# Side-chain variation in a nanobody against a DUF4258 domain-containing protein

A histidine, set just after a proline in a helix, was the most distinctive residue of the site on the target, a DUF4258 domain-containing protein. The surrounding surface was largely helical and mixed hydrophobic side chains with charged ones.

Target sequence: MNQQPDYQVEKTALIKELSLLGIKHTPEKIVRIARQPDGKIVFLEEGNTEAGLQHILENHFDQFTDVGIEPHQIPDAVIAAVTQGRIVGYQGRKKTRLIYEVSFNSKIHYIAVTISNNGYIVGANPRTSP

Starting nanobody sequence: EVQLVESGGGLVQPGGSLTLSCAASGFTGRFLYMAWYRQAPGKKRELVAGIYIVGLAYYMDSVKGRFTISRDNAKNSVYLQMNSLRAEDTAVYYCATLSFDSGSYYSGGRPDLWGQGTLVTVSS

Residues were numbered sequentially along each chain, without an antibody numbering scheme. All structures and effects came from prediction, and none was confirmed by experiment.

In the starting design, which served as the first baseline, binder Tyr33 in CDR1 lay against target His72. CDR2 covered target Glu46 and a hydrophobic patch including Leu53, Leu57 and Pro71, while CDR3 reached the target helix bearing Tyr7 and Lys11.

## Y58R and S104R

The mutations Y58R and S104R left computed binding about the same. In CDR2, Arg58 kept the tyrosine's contact with target Phe61 and added a salt bridge to Asp62. In CDR3, Arg104 paired with target Glu10, where serine had only grazed Arg32 and Asp76, but binder Tyr106 lost target Gln4. The new ion pairs may have done little more than repay the cost of shedding water. The baseline was retained.

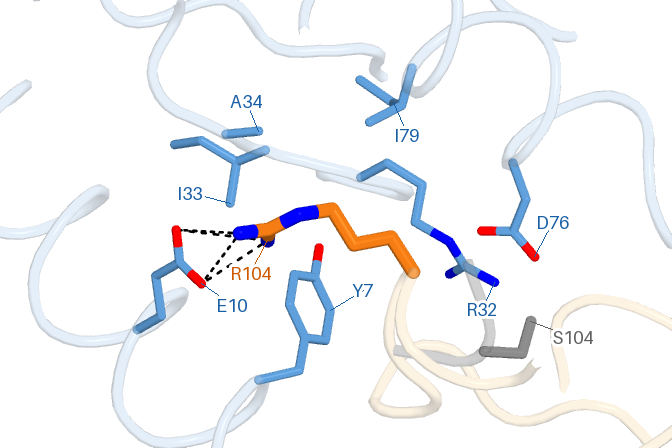
S104R near target Tyr7, Glu10, Arg32 and Asp76, with the old side chain gray, the new one orange and target residues blue. Throughout, dashed lines are the polar contacts of just the one model drawn; the text counts only contacts that most of the models share.

## D101T and R110P

With D101T and R110P, both in CDR3, the design ranked higher and became the baseline. Asp101 had formed a salt bridge with target Lys11 and a backbone hydrogen bond to Gln8, whereas threonine simply rested against Gln8. Pro110 gave up the arginine's contact with target Asn2 and only brushed His72, and binder Tyr106 gained target Gln84. Proline may have stiffened the loop usefully, although neither mutation was tested alone.

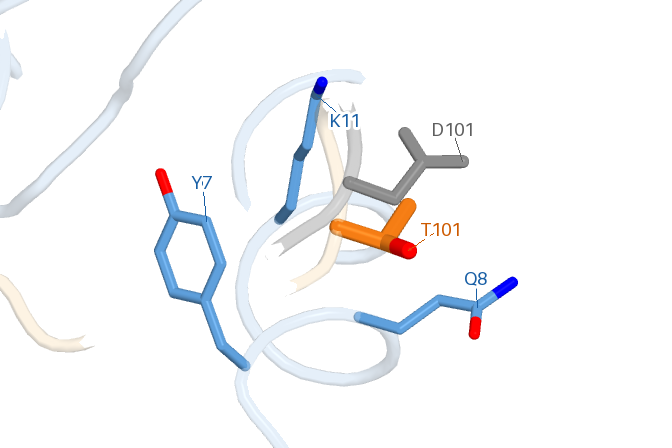
D101T beside target Tyr7, Gln8 and Lys11.

## L32K and S107H

The modelled interface deteriorated sharply under L32K and S107H, and both were discarded. Lys32 in CDR1 kept the leucine's contact with target Val31, adding a salt bridge to Glu46 and a hydrogen bond to the Glu28 backbone. His107 in CDR3, like the serine before it, scarcely met the target. Binder Tyr52, however, gained target Phe61 while losing Leu53, Pro75 and a hydrogen bond to the His72 backbone. That disturbance plausibly outweighed the new polar contacts.

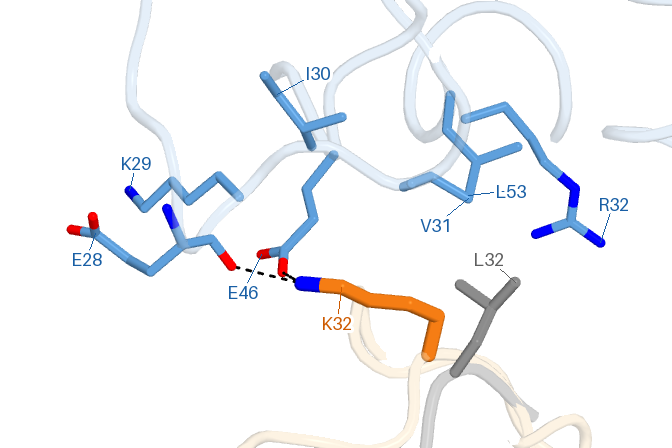
L32K among target Glu28, Val31 and Glu46.

## I53F and G109S

I53F and G109S were together predicted to be harmful and were not kept. Phe53 in CDR2 preserved the isoleucine's contact with target Glu46 and reached target Leu53, while Ser109 in CDR3 retained the backbone hydrogen bond to target His72. Elsewhere, binder Tyr52 lost its bond to the His72 backbone, and binder Val54 and Phe100 parted from target Glu46 and Ile30, respectively. The larger ring may have crowded its neighbours.

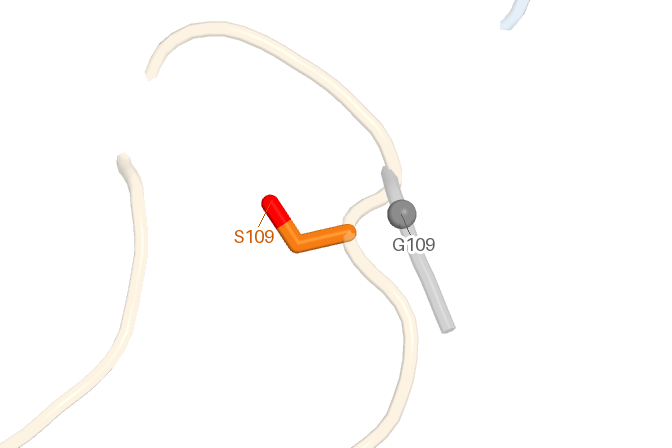
G109S, with no target residue near enough to be drawn.

## Y52R and I53V

The design carrying Y52R and I53V in CDR2 ranked far lower, leaving the baseline unchanged. Tyr52 had lain among target Leu53, Leu57, Pro71 and Pro75, hydrogen bonding to the backbone of Pro71 and His72, and binder Ile53 had touched target Glu46. The variant could not be placed reliably, so its contacts were unknown. A flexible, charged arginine probably suited this hydrophobic patch poorly, though valine could have contributed.

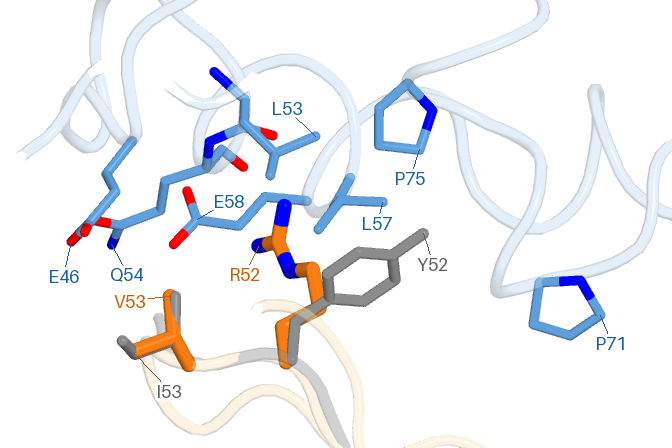
Y52R and I53V laid onto the earlier design's pose, near target Glu46, Leu53, Leu57, Pro71 and Pro75.

## Y106L and G108A

Computed binding went down with the CDR3 mutations Y106L and G108A, which were dropped. Tyr106 had hydrogen bonded to target Gln4 and leaned on Gln4 and Gln84, but leucine found no lasting partner. Ala108 kept the glycine's backbone bond to target Gln73 and added contacts with Phe104 and Asn105. These apparently did not make up for the tyrosine's reach and hydroxyl group.

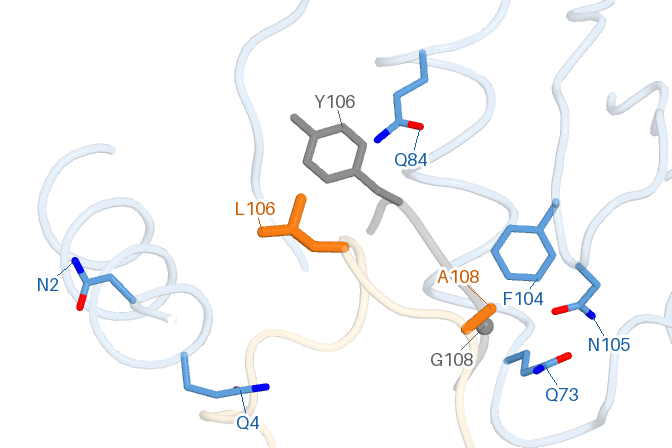
Y106L and G108A with target Gln4, Gln73, Gln84, Phe104 and Asn105.

## I53S and T101D

I53S and T101D improved the modelled interface and were carried forward. Ser53 hydrogen bonded to target Glu46, which isoleucine had merely touched, and a hydroxyl seemed the more natural partner for a carboxylate. The restored Asp101 kept the threonine's contact with target Gln8 and recovered the salt bridge to Lys11. Either polar match, or both, could have produced the gain.

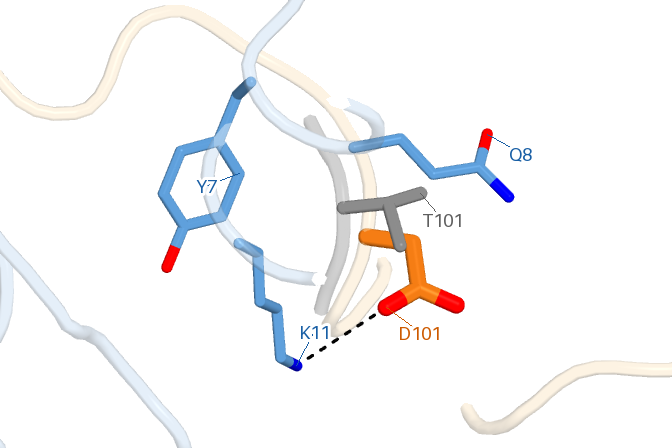
T101D beside target Tyr7, Gln8 and Lys11.

## G109Y and P111Q

A large fall in computed binding followed G109Y and P111Q, so the baseline stood. Both CDR3 positions had held target His72, Gly109 by a backbone hydrogen bond and Pro111 by packing. Tyr109 touched the histidine without that bond, and Gln111 made no stable contact. Binder Phe100 also lost its backbone bond to target Lys11. Glycine and proline have unusual backbone preferences, so replacing both may have reshaped the loop.

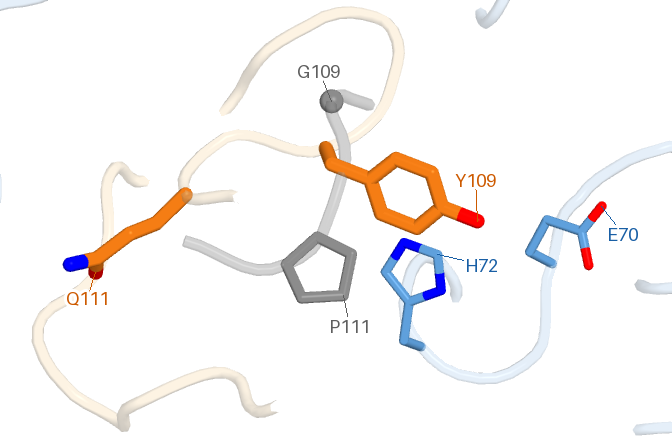
G109Y and P111Q near target Glu70 and His72.

## Y33L and Y105L

The pair Y33L and Y105L was predicted to be harmless, but offered no advantage and was not adopted. Leu33 kept target His72 while losing Pro71. In CDR3, Leu105 retained target Tyr7 and Ala34, lost the hydrogen bond to Glu10 and gained Ile79. Binder Tyr52 lost its bond to the target His72 backbone. Hydrophobic bulk thus appeared adequate at both mutated positions, even without a ring.

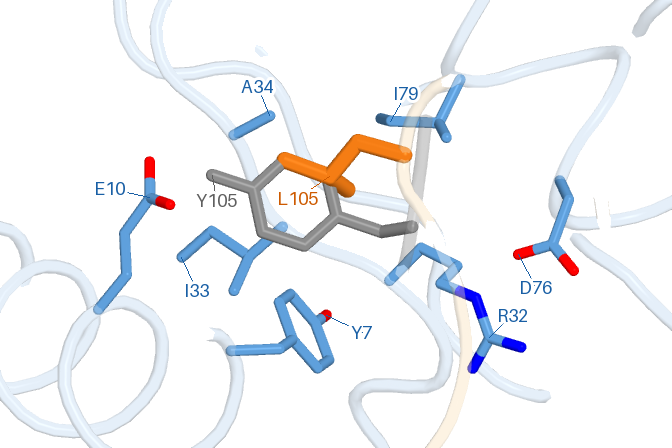
Y105L among target Tyr7, Glu10, Ala34 and Ile79.

## Y105N and P111Y

Combining Y105N with P111Y gave a design that ranked lower and was set aside. Asn105 only skimmed target Gln8, abandoning Tyr7, Glu10 and Ala34, probably because it was too small and polar for that surface. Tyr111 did not maintain the proline's contact with target His72, and binder Gly109 lost its backbone bond to the same histidine.

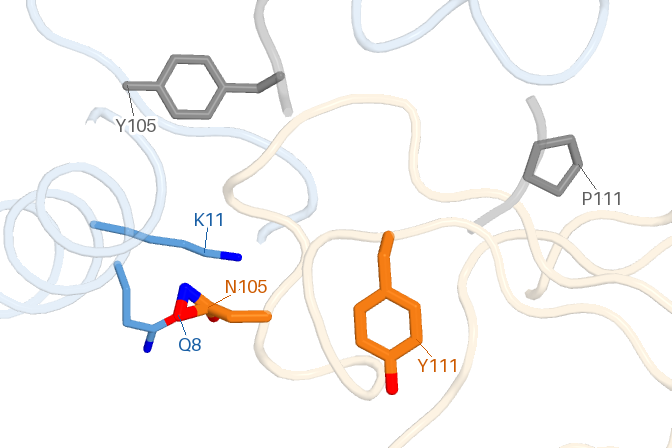
Y105N and P111Y, with the old binder laid onto the new pose, near target Gln8 and Lys11.

## L56I and S102M

L56I with S102M was expected to hurt, and the baseline stayed. In CDR2, Ile56 kept target Leu57 and Glu58 but lost Phe61, suggesting that the branch point of the side chain mattered. Ser102 in CDR3 had lightly touched target Tyr7, whereas methionine made no persistent contact. Binder Leu98 gained target His72, but binder Phe100 lost its backbone bond to target Lys11.

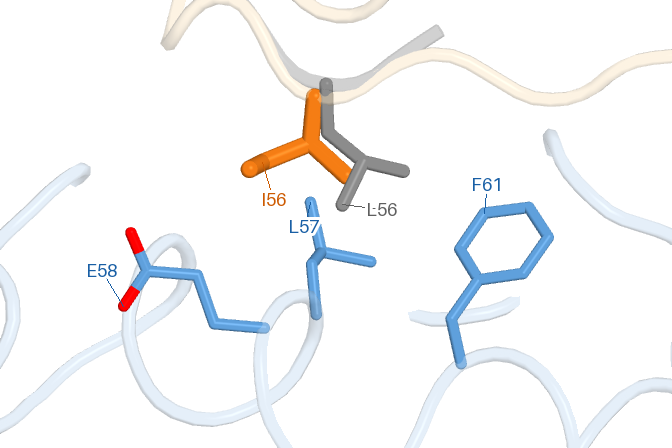
L56I beside target Leu57, Glu58 and Phe61.

## Y33W and Y105F

Computed binding went up with Y33W and Y105F, and both entered the baseline. Trp33 met target Pro71 and His72, as tyrosine had, but with a broader ring system. Phe105 kept target Tyr7 and Ala34 and lay against Glu10 instead of hydrogen bonding to it. Binder Tyr52 and Tyr58 gained target Phe61 and Thr65, respectively. Closer aromatic packing was a plausible cause, although the share of each mutation was unresolved.

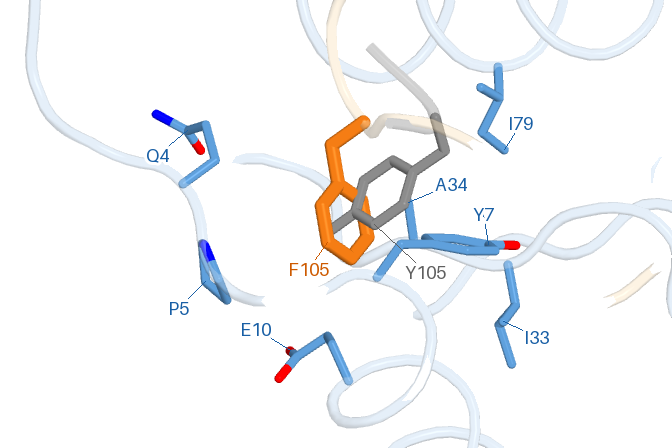
Y105F among target Tyr7, Glu10, Ala34 and Ile79.

## W33G and P111L

W33G and P111L were jointly predicted to be very harmful and were rejected. Gly33 lost target Pro71 and His72, while Leu111 still touched the histidine and binder Tyr37 gained a hydrogen bond to it. Binder Arg30 and Tyr52 lost their bonds to the target backbone at Glu28 and His72, respectively. Removing the indole may have left a gap that loosened the neighbouring contacts.

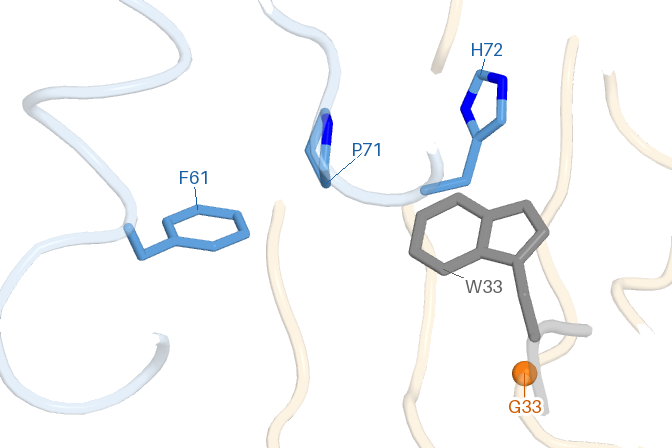
W33G beside target Phe61, Pro71 and His72.

## R30L and P111S

Under R30L and P111S the modelled interface deteriorated, and neither was retained. Arg30 in CDR1 had hydrogen bonded to the target Glu28 backbone and formed a salt bridge with Glu46, interactions that leucine could not supply. Ser111 lost the proline's contact with target His72, and binder Tyr52 no longer rested on target Phe61 or His72. Either mutation could have accounted for the decline.

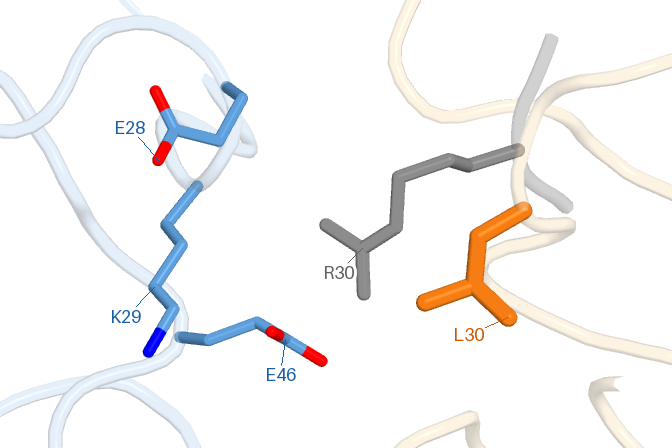
R30L near target Glu28, Lys29 and Glu46.

## S53L and V54K

The CDR2 pair S53L and V54K ranked lower and was not taken up. Leucine replaced the serine's hydrogen bond to target Glu46 with a glancing contact. Lys54 hydrogen bonded to target Gln54 and the Gly47 backbone, but lost the valine's packing against Glu46. Binder Gly109 also lost its backbone bond to target Gln73. The result was consistent with target Glu46 favoring a small polar neighbour at binder position 53.

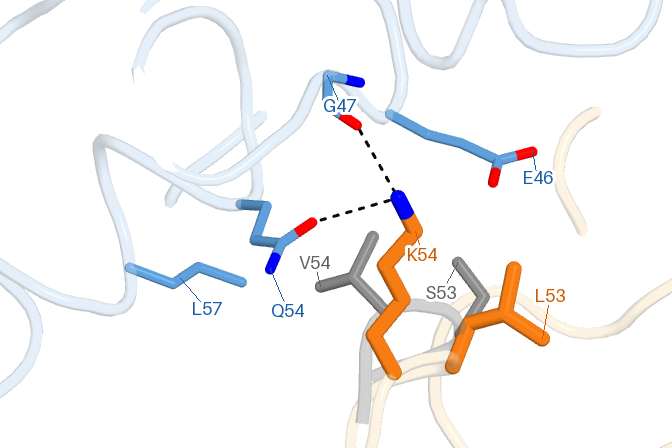
V54K and S53L with target Glu46, Gly47, Gln54 and Leu57.

## W33Y and Y52R

W33Y and Y52R sent computed binding steeply down, and the baseline held. No reliable placement emerged to show what became of either position's contacts around target Pro71 and His72. Earlier baselines had accommodated binder Tyr33, whereas both designs containing Y52R lacked a dependable pose, which pointed to the replacement of Tyr52 as the likelier cause.

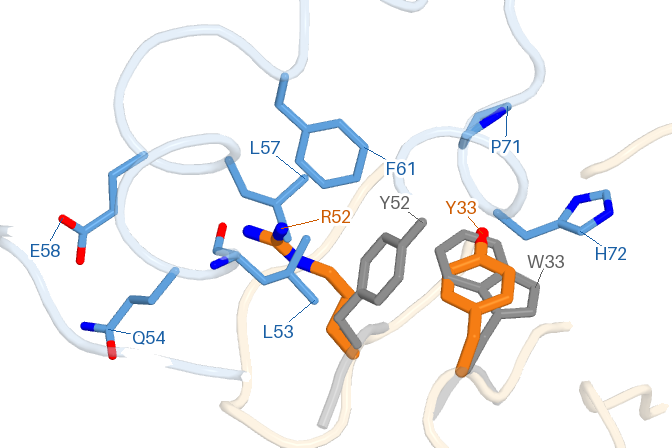
Y52R and W33Y laid onto the earlier design's pose, near target Leu53, Leu57, Phe61, Pro71 and His72.

## Y33W, I53S, Y105F and R110P in combination

The best design overall was the baseline established by Y33W and Y105F. It also carried I53S and R110P, with Asp101 restored, and ranked far above the start, with a confidently predicted interface.

Final sequence: EVQLVESGGGLVQPGGSLTLSCAASGFTGRFLWMAWYRQAPGKKRELVAGIYSVGLAYYMDSVKGRFTISRDNAKNSVYLQMNSLRAEDTAVYYCATLSFDSGSFYSGGPPDLWGQGTLVTVSS

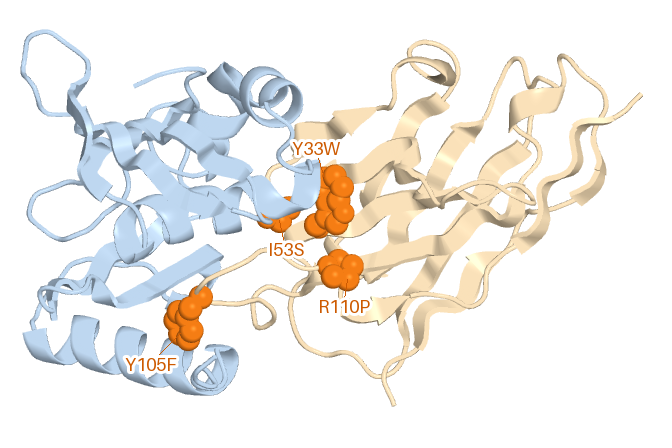
The whole final complex, with the target pale blue, the binder pale orange and side chains that differ from the start as orange spheres.

The predictions favored a binder that enclosed target Pro71 and His72. On the binder, this meant tyrosine at 52 for hydrophobic packing and hydrogen bonds to the target backbone, a bulky residue such as tryptophan at 33, and Gly109 and Pro111 in CDR3, although Pro111 was never mutated alone. Target Glu46 was best served by binder Arg30, Ser53 and Val54. Elsewhere, the preferred binder had leucine at 56, a hydrophobic side chain at 105 and tyrosine at 106.

Because mutations came in pairs, these preferences remained inferences. The predictions argued most strongly against designs with arginine at binder position 52, glycine at 33, lysine at 32 or tyrosine at 109, and gave no support to adding salt bridges at the expense of established packing.